A nanobody against bacterial translation initiation factor IF-1, one substitution at a time

The binder covers a face of IF-1 where a few strands present mostly aliphatic side chains and a neighbouring loop adds a proline, a tyrosine, an acidic residue and a leucine. That makes a greasy floor with a more polar rim, so a good partner has to satisfy both. IF-1 is a small bacterial protein that helps the ribosome begin translation. Every structure and every binding outcome described here is computed by a prediction model; none has been measured in an assay.

Target, IF-1: MAKQDVIEVEAIIVEALPNAMFKARLLENDVVILAHVSGKIRMNYIRILPGDRVTLELSPYDLTRGRITFRHK
Starting nanobody: QVQLQESGGGLVQAGGSLRLSCAASGTIDSFSVFGWYRQAPGKERELVAGIYNNGGTLYADSVKSRFTISRDNAKNTVYLQMNSLKPEDTAVYYCAATARDRTDTIYWGQGTQVTVSS

Computed backbone of the complex, before any changes:
Amino acid sequence: MAKQDVIEVEAIIVEALPNAMFKARLLENDVVILAHVSGKIRMNYIRILPGDRVTLELSPYDLTRGRITFRHK
Amino acid sequence: QVQLQESGGGLVQAGGSLRLSCAASGTIDSFSVFGWYRQAPGKERELVAGIYNNGGTLYADSVKSRFTISRDNAKNTVYLQMNSLKPEDTAVYYCAATARDRTDTIYWGQGTQVTVSS
Repeated sequence: MAKQDVIEVEAIIVEALPNAMFKARLLENDVVILAHVSGKIRMNYIRILPGDRVTLELSPYDLTRGRITFRHK
Repeated sequence: QVQLQESGGGLVQAGGSLRLSCAASGTIDSFSVFGWYRQAPGKERELVAGIYNNGGTLYADSVKSRFTISRDNAKNTVYLQMNSLKPEDTAVYYCAATARDRTDTIYWGQGTQVTVSS
């Protein structure tokens, strides 16, 4: 089974929102999108704060939403 | 009601170029992002390129440097310039748009076939 192309982008968290949602600014194009934490982030108790650099997976059906899969130091 | 209509697909030899168009009902300023997607036989639909209302763009790695997404607000149209086409680019290409005031609503076109022969 071939894997789908996944759009991974780097972003900076600019604002924390209710319900573990965040505004994140994409480094490549400065667009701000809505991001939520992945189950992996949640299961490992990784706290996401404004200023953090993260890796997002963009929704294949909504480029205004992404899933946080990794927090960089 | 919002409708998207793709055009510009067809048969082209490998190494050739095509320009796809997506005409939208309403203004492009009423959308936060436009995207081009493609679906090859037996595969899932995948993102090819996106353009946000601030002009920022994204591309799938498989098409970077070969494809260019652009918009013309006066014509309410988004374009995909496809250069250096490969047989692997053969697919139905779909235009999609996300409404600015309804960011959880995505509108899809009907698709246009692109076939790249070797």

Residues are numbered straight along each chain, not by an antibody scheme. In the starting pose, the binder's Tyr52, in CDR2, packs on the target's Val31 and Leu63 and hydrogen-bonds to the backbone of Leu63. Val33 in CDR1 also packs on Leu63, while the backbone of Thr57 hydrogen-bonds to the target's Asn29. The framework takes part too: Leu47 packs on target Ile7 and Leu63, Tyr37 packs on Pro60 and hydrogen-bonds to its backbone, and Trp108 packs on Tyr61. In CDR3, Ile106 packs on Tyr61 and Asp62. One awkward spot is the binder's Glu46, which sits near the target's Asp5, another negative charge.

The first candidate is D104N, in CDR3, and its predicted affinity for the target is maintained. Asp104 only grazes the target's Arg65; Asn104 grazes Asp62, Thr64 and Arg65. The swap removes a negative charge, but a side chain with such marginal contact probably has little to lose. The working design stays as it is.

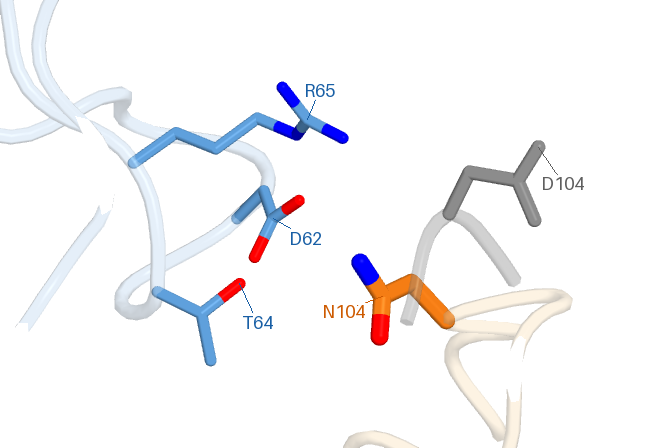
Close-up of D104N, with the old side chain in gray, the new one in orange and the target's Asp62, Thr64 and Arg65 in blue. Here and below, any dashes link polar atoms that lie close in one sampled model; the text follows the consensus of the predictions, so the two can differ.

With T98V, also in CDR3, binding is predicted to come out about equal to the working design. Thr98 lightly touches the target's Asp62 and Thr64, whereas Val98 packs on Asp62. The likely reason for so little change is that valine is close to threonine in size and offers an acidic neighbour nothing polar. The working design is kept.

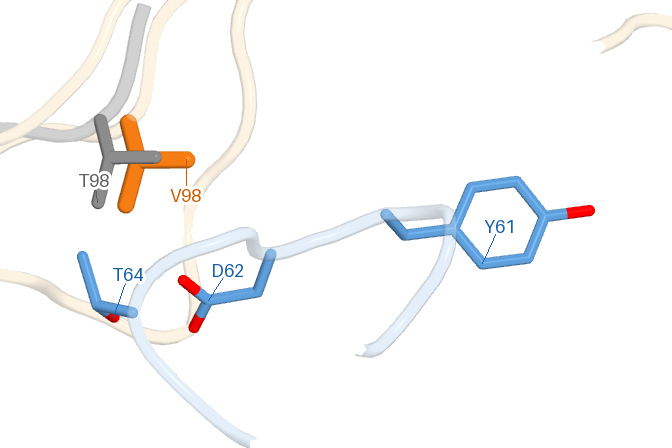
Close-up of T98V, with the target's Tyr61, Asp62 and Thr64.

If L58F is tested, it is expected to come out behind the working design. The binder's Leu58, in CDR2, lightly touches the target's Val9, Glu28, Asn29 and Leu58. The model finds no placement for Phe58 that it trusts, so the new contacts cannot be read. Phenylalanine is bulkier than leucine, and it may simply not fit here. Leu58 stays.

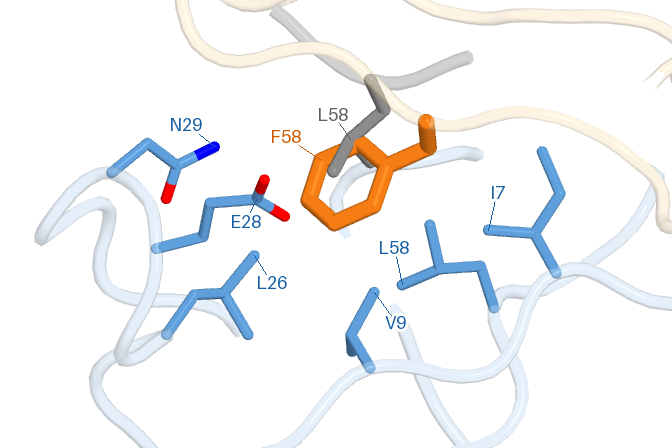
Close-up of L58F in the binder, with the target's Ile7, Val9, Leu26, Glu28, Asn29 and Leu58.

The next candidate is Y52L, and its predicted affinity for the target is worsened. Tyr52 packs on the target's Val31 and Leu63 and hydrogen-bonds to the backbone of Leu63. Leucine is greasy enough for those neighbours but cannot make a side-chain hydrogen bond, which probably contributes to the drop. No reliable pose emerges for Leu52, so the working design keeps its tyrosine.

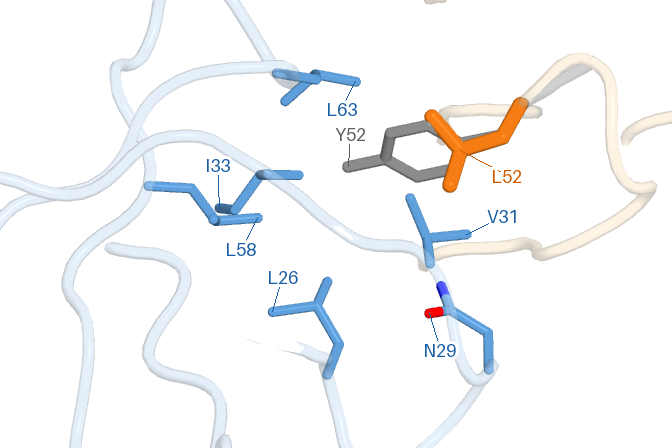
Close-up of Y52L, the variant laid onto the earlier design's pose, with the target's Leu26, Asn29, Val31, Ile33, Leu58 and Leu63.

With Y52H, at the same position, binding is predicted to come out far weaker than for the working design. Histidine is aromatic and can hydrogen-bond, but it is smaller and more polar than tyrosine, so it is probably a poorer match for Val31 and Leu63 on the target. Again the model offers no dependable placement for the new side chain. Tyr52 remains.

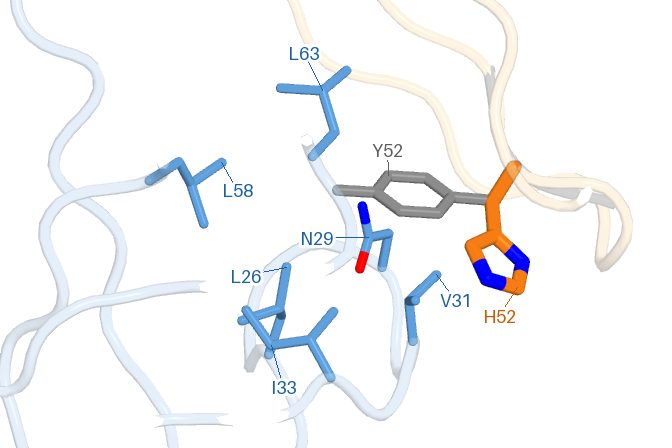
Close-up of Y52H, the variant laid onto the earlier design's pose, with the target's Leu26, Asn29, Val31, Ile33, Leu58 and Leu63.

If N54L/G56T is tested, a double substitution in CDR2, it is expected to come out behind the working design. Asn54 lightly touches the target's Asn29, Asp30 and Val31, and Gly56 touches Asn29. Neither replacement settles into a trustworthy pose. Leu54 gives up a polar side chain and Thr56 adds bulk where there was none; either could be at fault, and the pair does not separate them. Both are set aside.

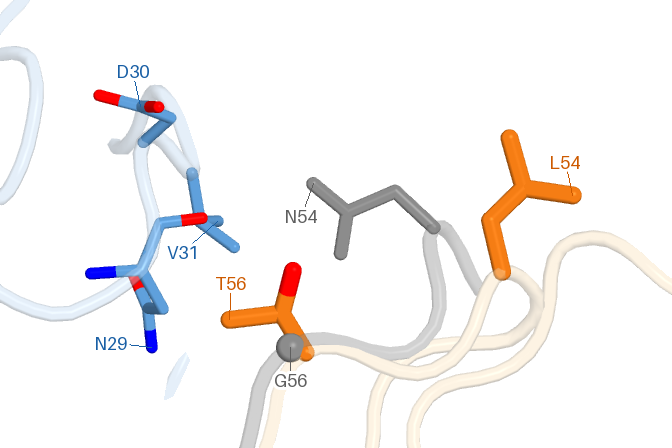
Close-up of N54L/G56T, the variant laid onto the earlier design's pose, with the target's Asn29, Asp30 and Val31.

The next candidate, N54Q/T98Q, joins CDR2 and CDR3, and its predicted affinity for the target is greatly improved. Gln98 hydrogen-bonds to the side chains of the target's Asp62 and Thr64 and to the backbone of Leu63, and it packs on Asp62, where Thr98 made only light contact. Gln54 still makes light contact, now with Val31 and Val32. Glu46 also no longer sits close to the target's Asp5. A longer polar side chain at 98 plausibly suits this rim, though the two changes arrive together and the credit cannot be divided. Both carry forward in the new working design.

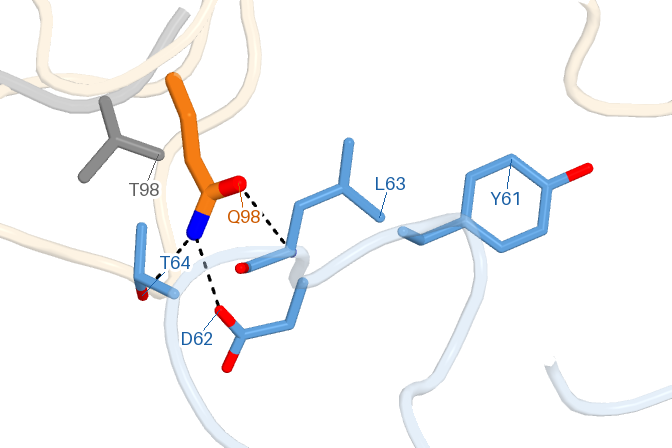
Close-up of T98Q, with the target's Tyr61, Asp62, Leu63 and Thr64.

With Y52W, binding is predicted to come out stronger than for the working design. Trp52 keeps all of tyrosine's contacts: packing on the target's Val31 and Leu63, and the hydrogen bond to the backbone of Leu63. Nearby, the binder's Gln98 now packs on Thr64 as well. Tryptophan's larger aromatic surface is the likely advantage. Trp52 joins the working design.

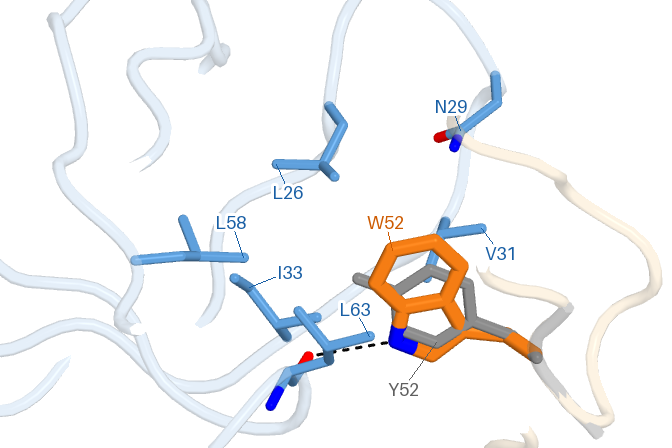
Close-up of Y52W, with the target's Leu26, Asn29, Val31, Ile33, Leu58 and Leu63.

If W52Y/Q54V is tested, it is expected to come out far behind the working design. Tyr52 makes the same listed contacts as Trp52. In the current pose Gln54 packs on the target's Val31 and hydrogen-bonds to the backbone of Val32; Val54 keeps the packing but has no polar group to make the bond. That loss probably adds to the cost of undoing the tryptophan, although the pair does not show how much each contributes. Trp52 and Gln54 both stay.

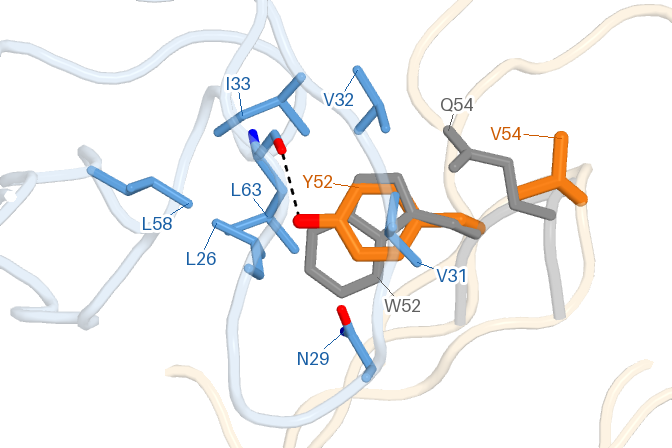
Close-up of W52Y/Q54V, with the target's Leu26, Asn29, Val31, Val32, Ile33, Leu58 and Leu63.

Q54N tests position 54 alone, and its predicted affinity for the target is worsened. Asn54 merely brushes the target's Asp30 and Val31, losing the firmer packing on Val31 and the hydrogen bond to the backbone of Val32. Asparagine has the same amide as glutamine on a shorter side chain, so reach is the probable difference. The working design keeps Gln54.

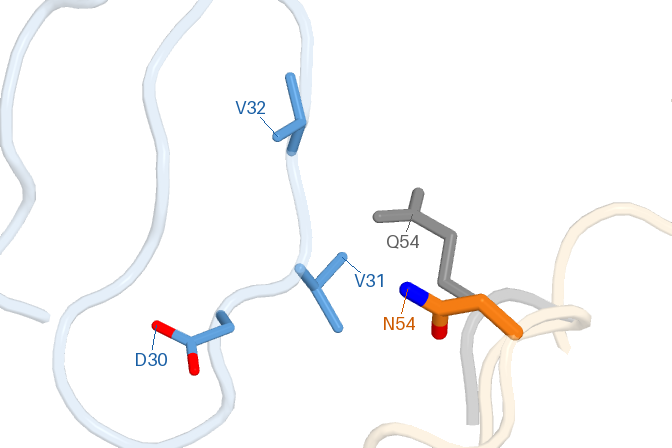
Close-up of Q54N, with the target's Asp30, Val31 and Val32.

With S32F, in CDR1, binding is predicted to come out stronger than for the working design. Ser32 barely reaches the target's Thr64, while Phe32 packs on both Ile33 and Thr64. A large aromatic ring probably buries greasy surface that a small hydroxyl leaves open. Phe32 is carried forward.

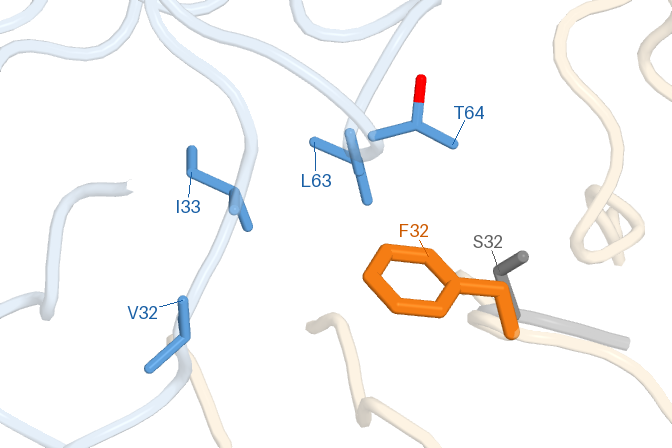
Close-up of S32F, with the target's Val32, Ile33, Leu63 and Thr64.

If T103S is tested, in CDR3, it is expected to come out level with the working design. Thr103 makes no lasting contact with the target; Ser103 grazes Asp62, Thr64 and Arg65. Next door, the binder's Asp104, which in the working design forms a salt bridge with the target's Arg65, loses it. That the prediction hardly moves suggests this salt bridge adds little. Thr103 is retained.

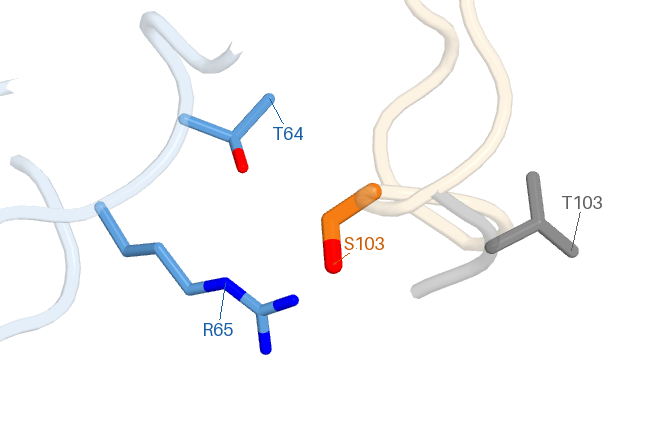
Close-up of T103S, with the target's Thr64 and Arg65.

L58F returns, now in the improved background, and its predicted affinity for the target is much worsened. The binder's Leu58 packs on target Ile7; Phe58 packs on Ile7, Leu58 and Leu63, yet the whole pose shifts. Tyr37 no longer packs on the target's Tyr61, Arg45 loses its backbone hydrogen bond to that residue, and Glu46 comes back near Asp5. The extra bulk probably pushes the binder out of its better position. Leu58 stays in the working design.

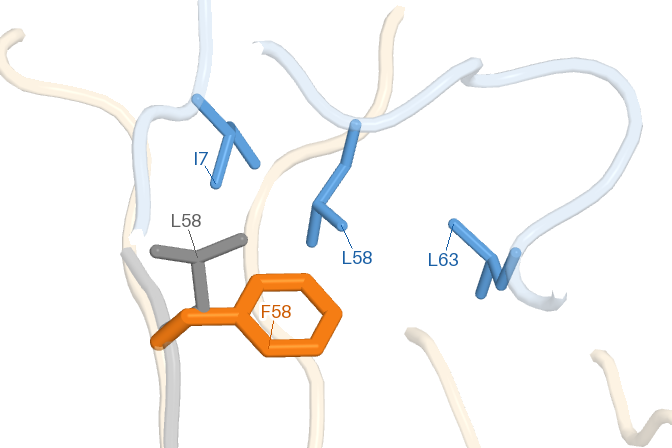
Close-up of L58F in the binder, the old binder laid onto the new pose, with the target's Ile7, Leu58 and Leu63.

With V33T/I106W, binding is predicted to come out far weaker than for the working design. The contacts do not explain it. Thr33 still packs on the target's Leu63, and Trp106 packs on Tyr61 and hydrogen-bonds to its backbone, where Ile106 made only light contact. The Asp104 salt bridge to Arg65 goes, but T103S loses it too without a predicted penalty. Neither change is adopted, and neither can be blamed alone.

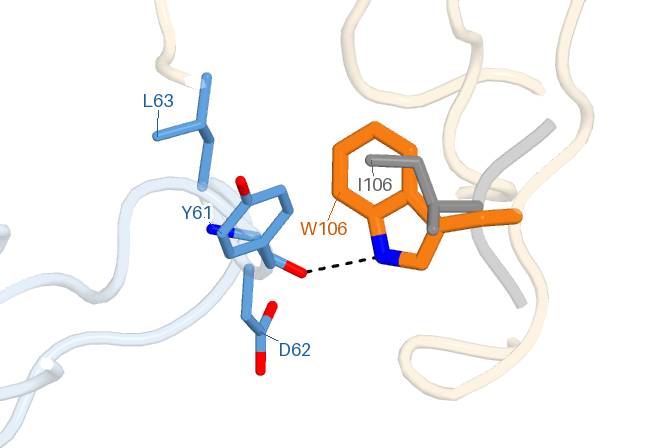
Close-up of I106W, with the target's Tyr61, Asp62 and Leu63.

If A99R/T103S is tested, it is expected to come out level with the working design. Ala99 has no steady contact; Arg99 just touches the target's Thr64. Ser103 packs on Thr64 and hydrogen-bonds to Arg65, while Asp104 again loses its salt bridge to Arg65. These exchanges at the rim probably offset one another. The working design is unchanged.

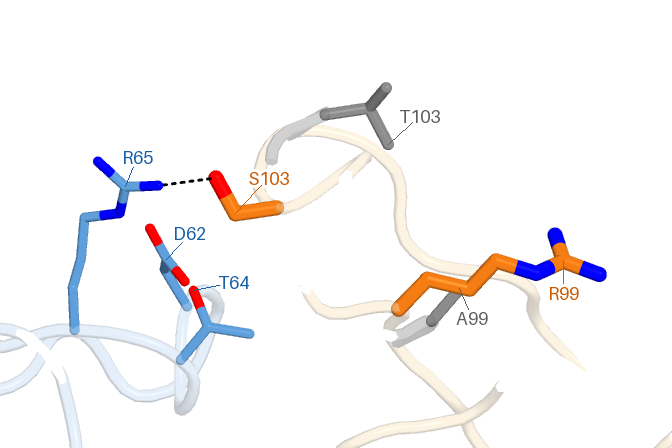
Close-up of A99R/T103S, with the target's Asp62, Thr64 and Arg65.

The next candidate is L58T/Q98L, and its predicted affinity for the target is much worsened. Thr58 gives up the packing on target Ile7 and only grazes Leu63. Leu98 still packs on Asp62 and Thr64, but the hydrogen bonds to Asp62 and to the backbone of Leu63 are gone. Losing greasy contact at one site and polar contact at the other probably both hurt, in unknown shares. Leu58 and Gln98 remain.

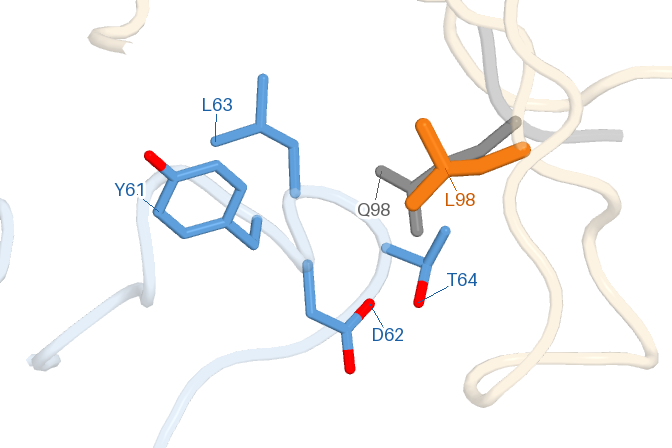
Close-up of Q98L, with the target's Tyr61, Asp62, Leu63 and Thr64.

With F32L/G56T, binding is predicted to come out far weaker than for the working design. Phe32 packs on the target's Ile33 and Thr64, and Gly56 lightly touches Asn29 and Val31. Neither replacement finds a pose the model supports. Leucine lacks the aromatic ring and threonine brings bulk to a glycine position, so either may contribute. The working design keeps Phe32 and Gly56.

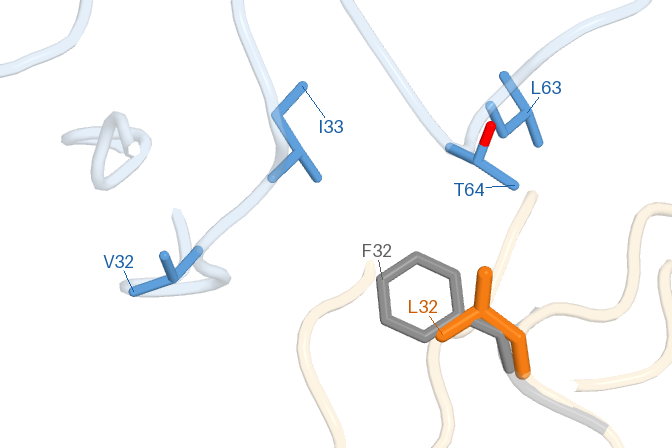
Close-up of F32L, the variant laid onto the earlier design's pose, with the target's Val32, Ile33, Leu63 and Thr64.

The best design overall is therefore the one carrying S32F, Y52W, N54Q and T98Q, predicted to bind far more strongly than the starting nanobody.

Final nanobody: QVQLQESGGGLVQAGGSLRLSCAASGTIDSFFVFGWYRQAPGKERELVAGIWNQGGTLYADSVKSRFTISRDNAKNTVYLQMNSLKPEDTAVYYCAAQARDRTDTIYWGQGTQVTVSS

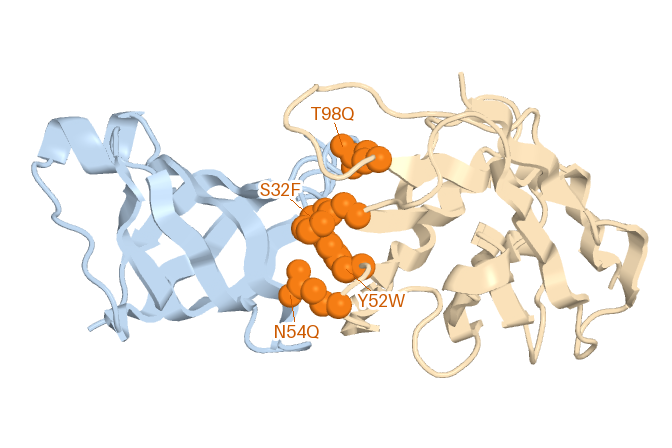
The whole final complex, with the target in pale blue, the binder in pale orange and the side chains that differ from the start as orange spheres.

What the predictions favor on this face of IF-1 is broad aromatic side chains over the greasy floor and longer polar ones at its edges. Binder position 52 is the clearest case: tryptophan is preferred to tyrosine, and leucine and histidine both fall behind tyrosine. It should pack on the target's Val31 and Leu63 while still hydrogen-bonding to the backbone of Leu63. Position 32 favors phenylalanine over serine, against Ile33 and Thr64; leucine looks poor there, but was tried only alongside G56T.

Position 54 wants glutamine, long enough to pack on Val31 and reach the backbone of Val32. Asparagine is predicted to be weaker by itself, and leucine and valine appear only in weaker pairs. Position 98 also seems to want glutamine, for Asp62, Thr64 and the backbone of Leu63. Valine there does no better than threonine, and the evidence for glutamine over either threonine or leucine comes from paired changes.

Position 58 of the binder is best left as leucine, packed on Ile7. Phenylalanine is predicted to be worse in both backgrounds, and threonine is doubtful because it was tested only with Q98L. Gly56 is also safest untouched, since threonine appears in two weaker pairs, though never alone. The V33T/I106W pair is another to avoid, for reasons the contacts do not reveal.

Positions 103 and 104 look tolerant: serine at 103 changes little, and so does asparagine at 104, tested only in the starting design. The salt bridge to Arg65 is therefore a weak place to look for gains. Tyr37, Leu47, Thr57 and Trp108 make steady contacts throughout much of this interface, but no substitution tests them, so their importance remains an inference from the modelled pose.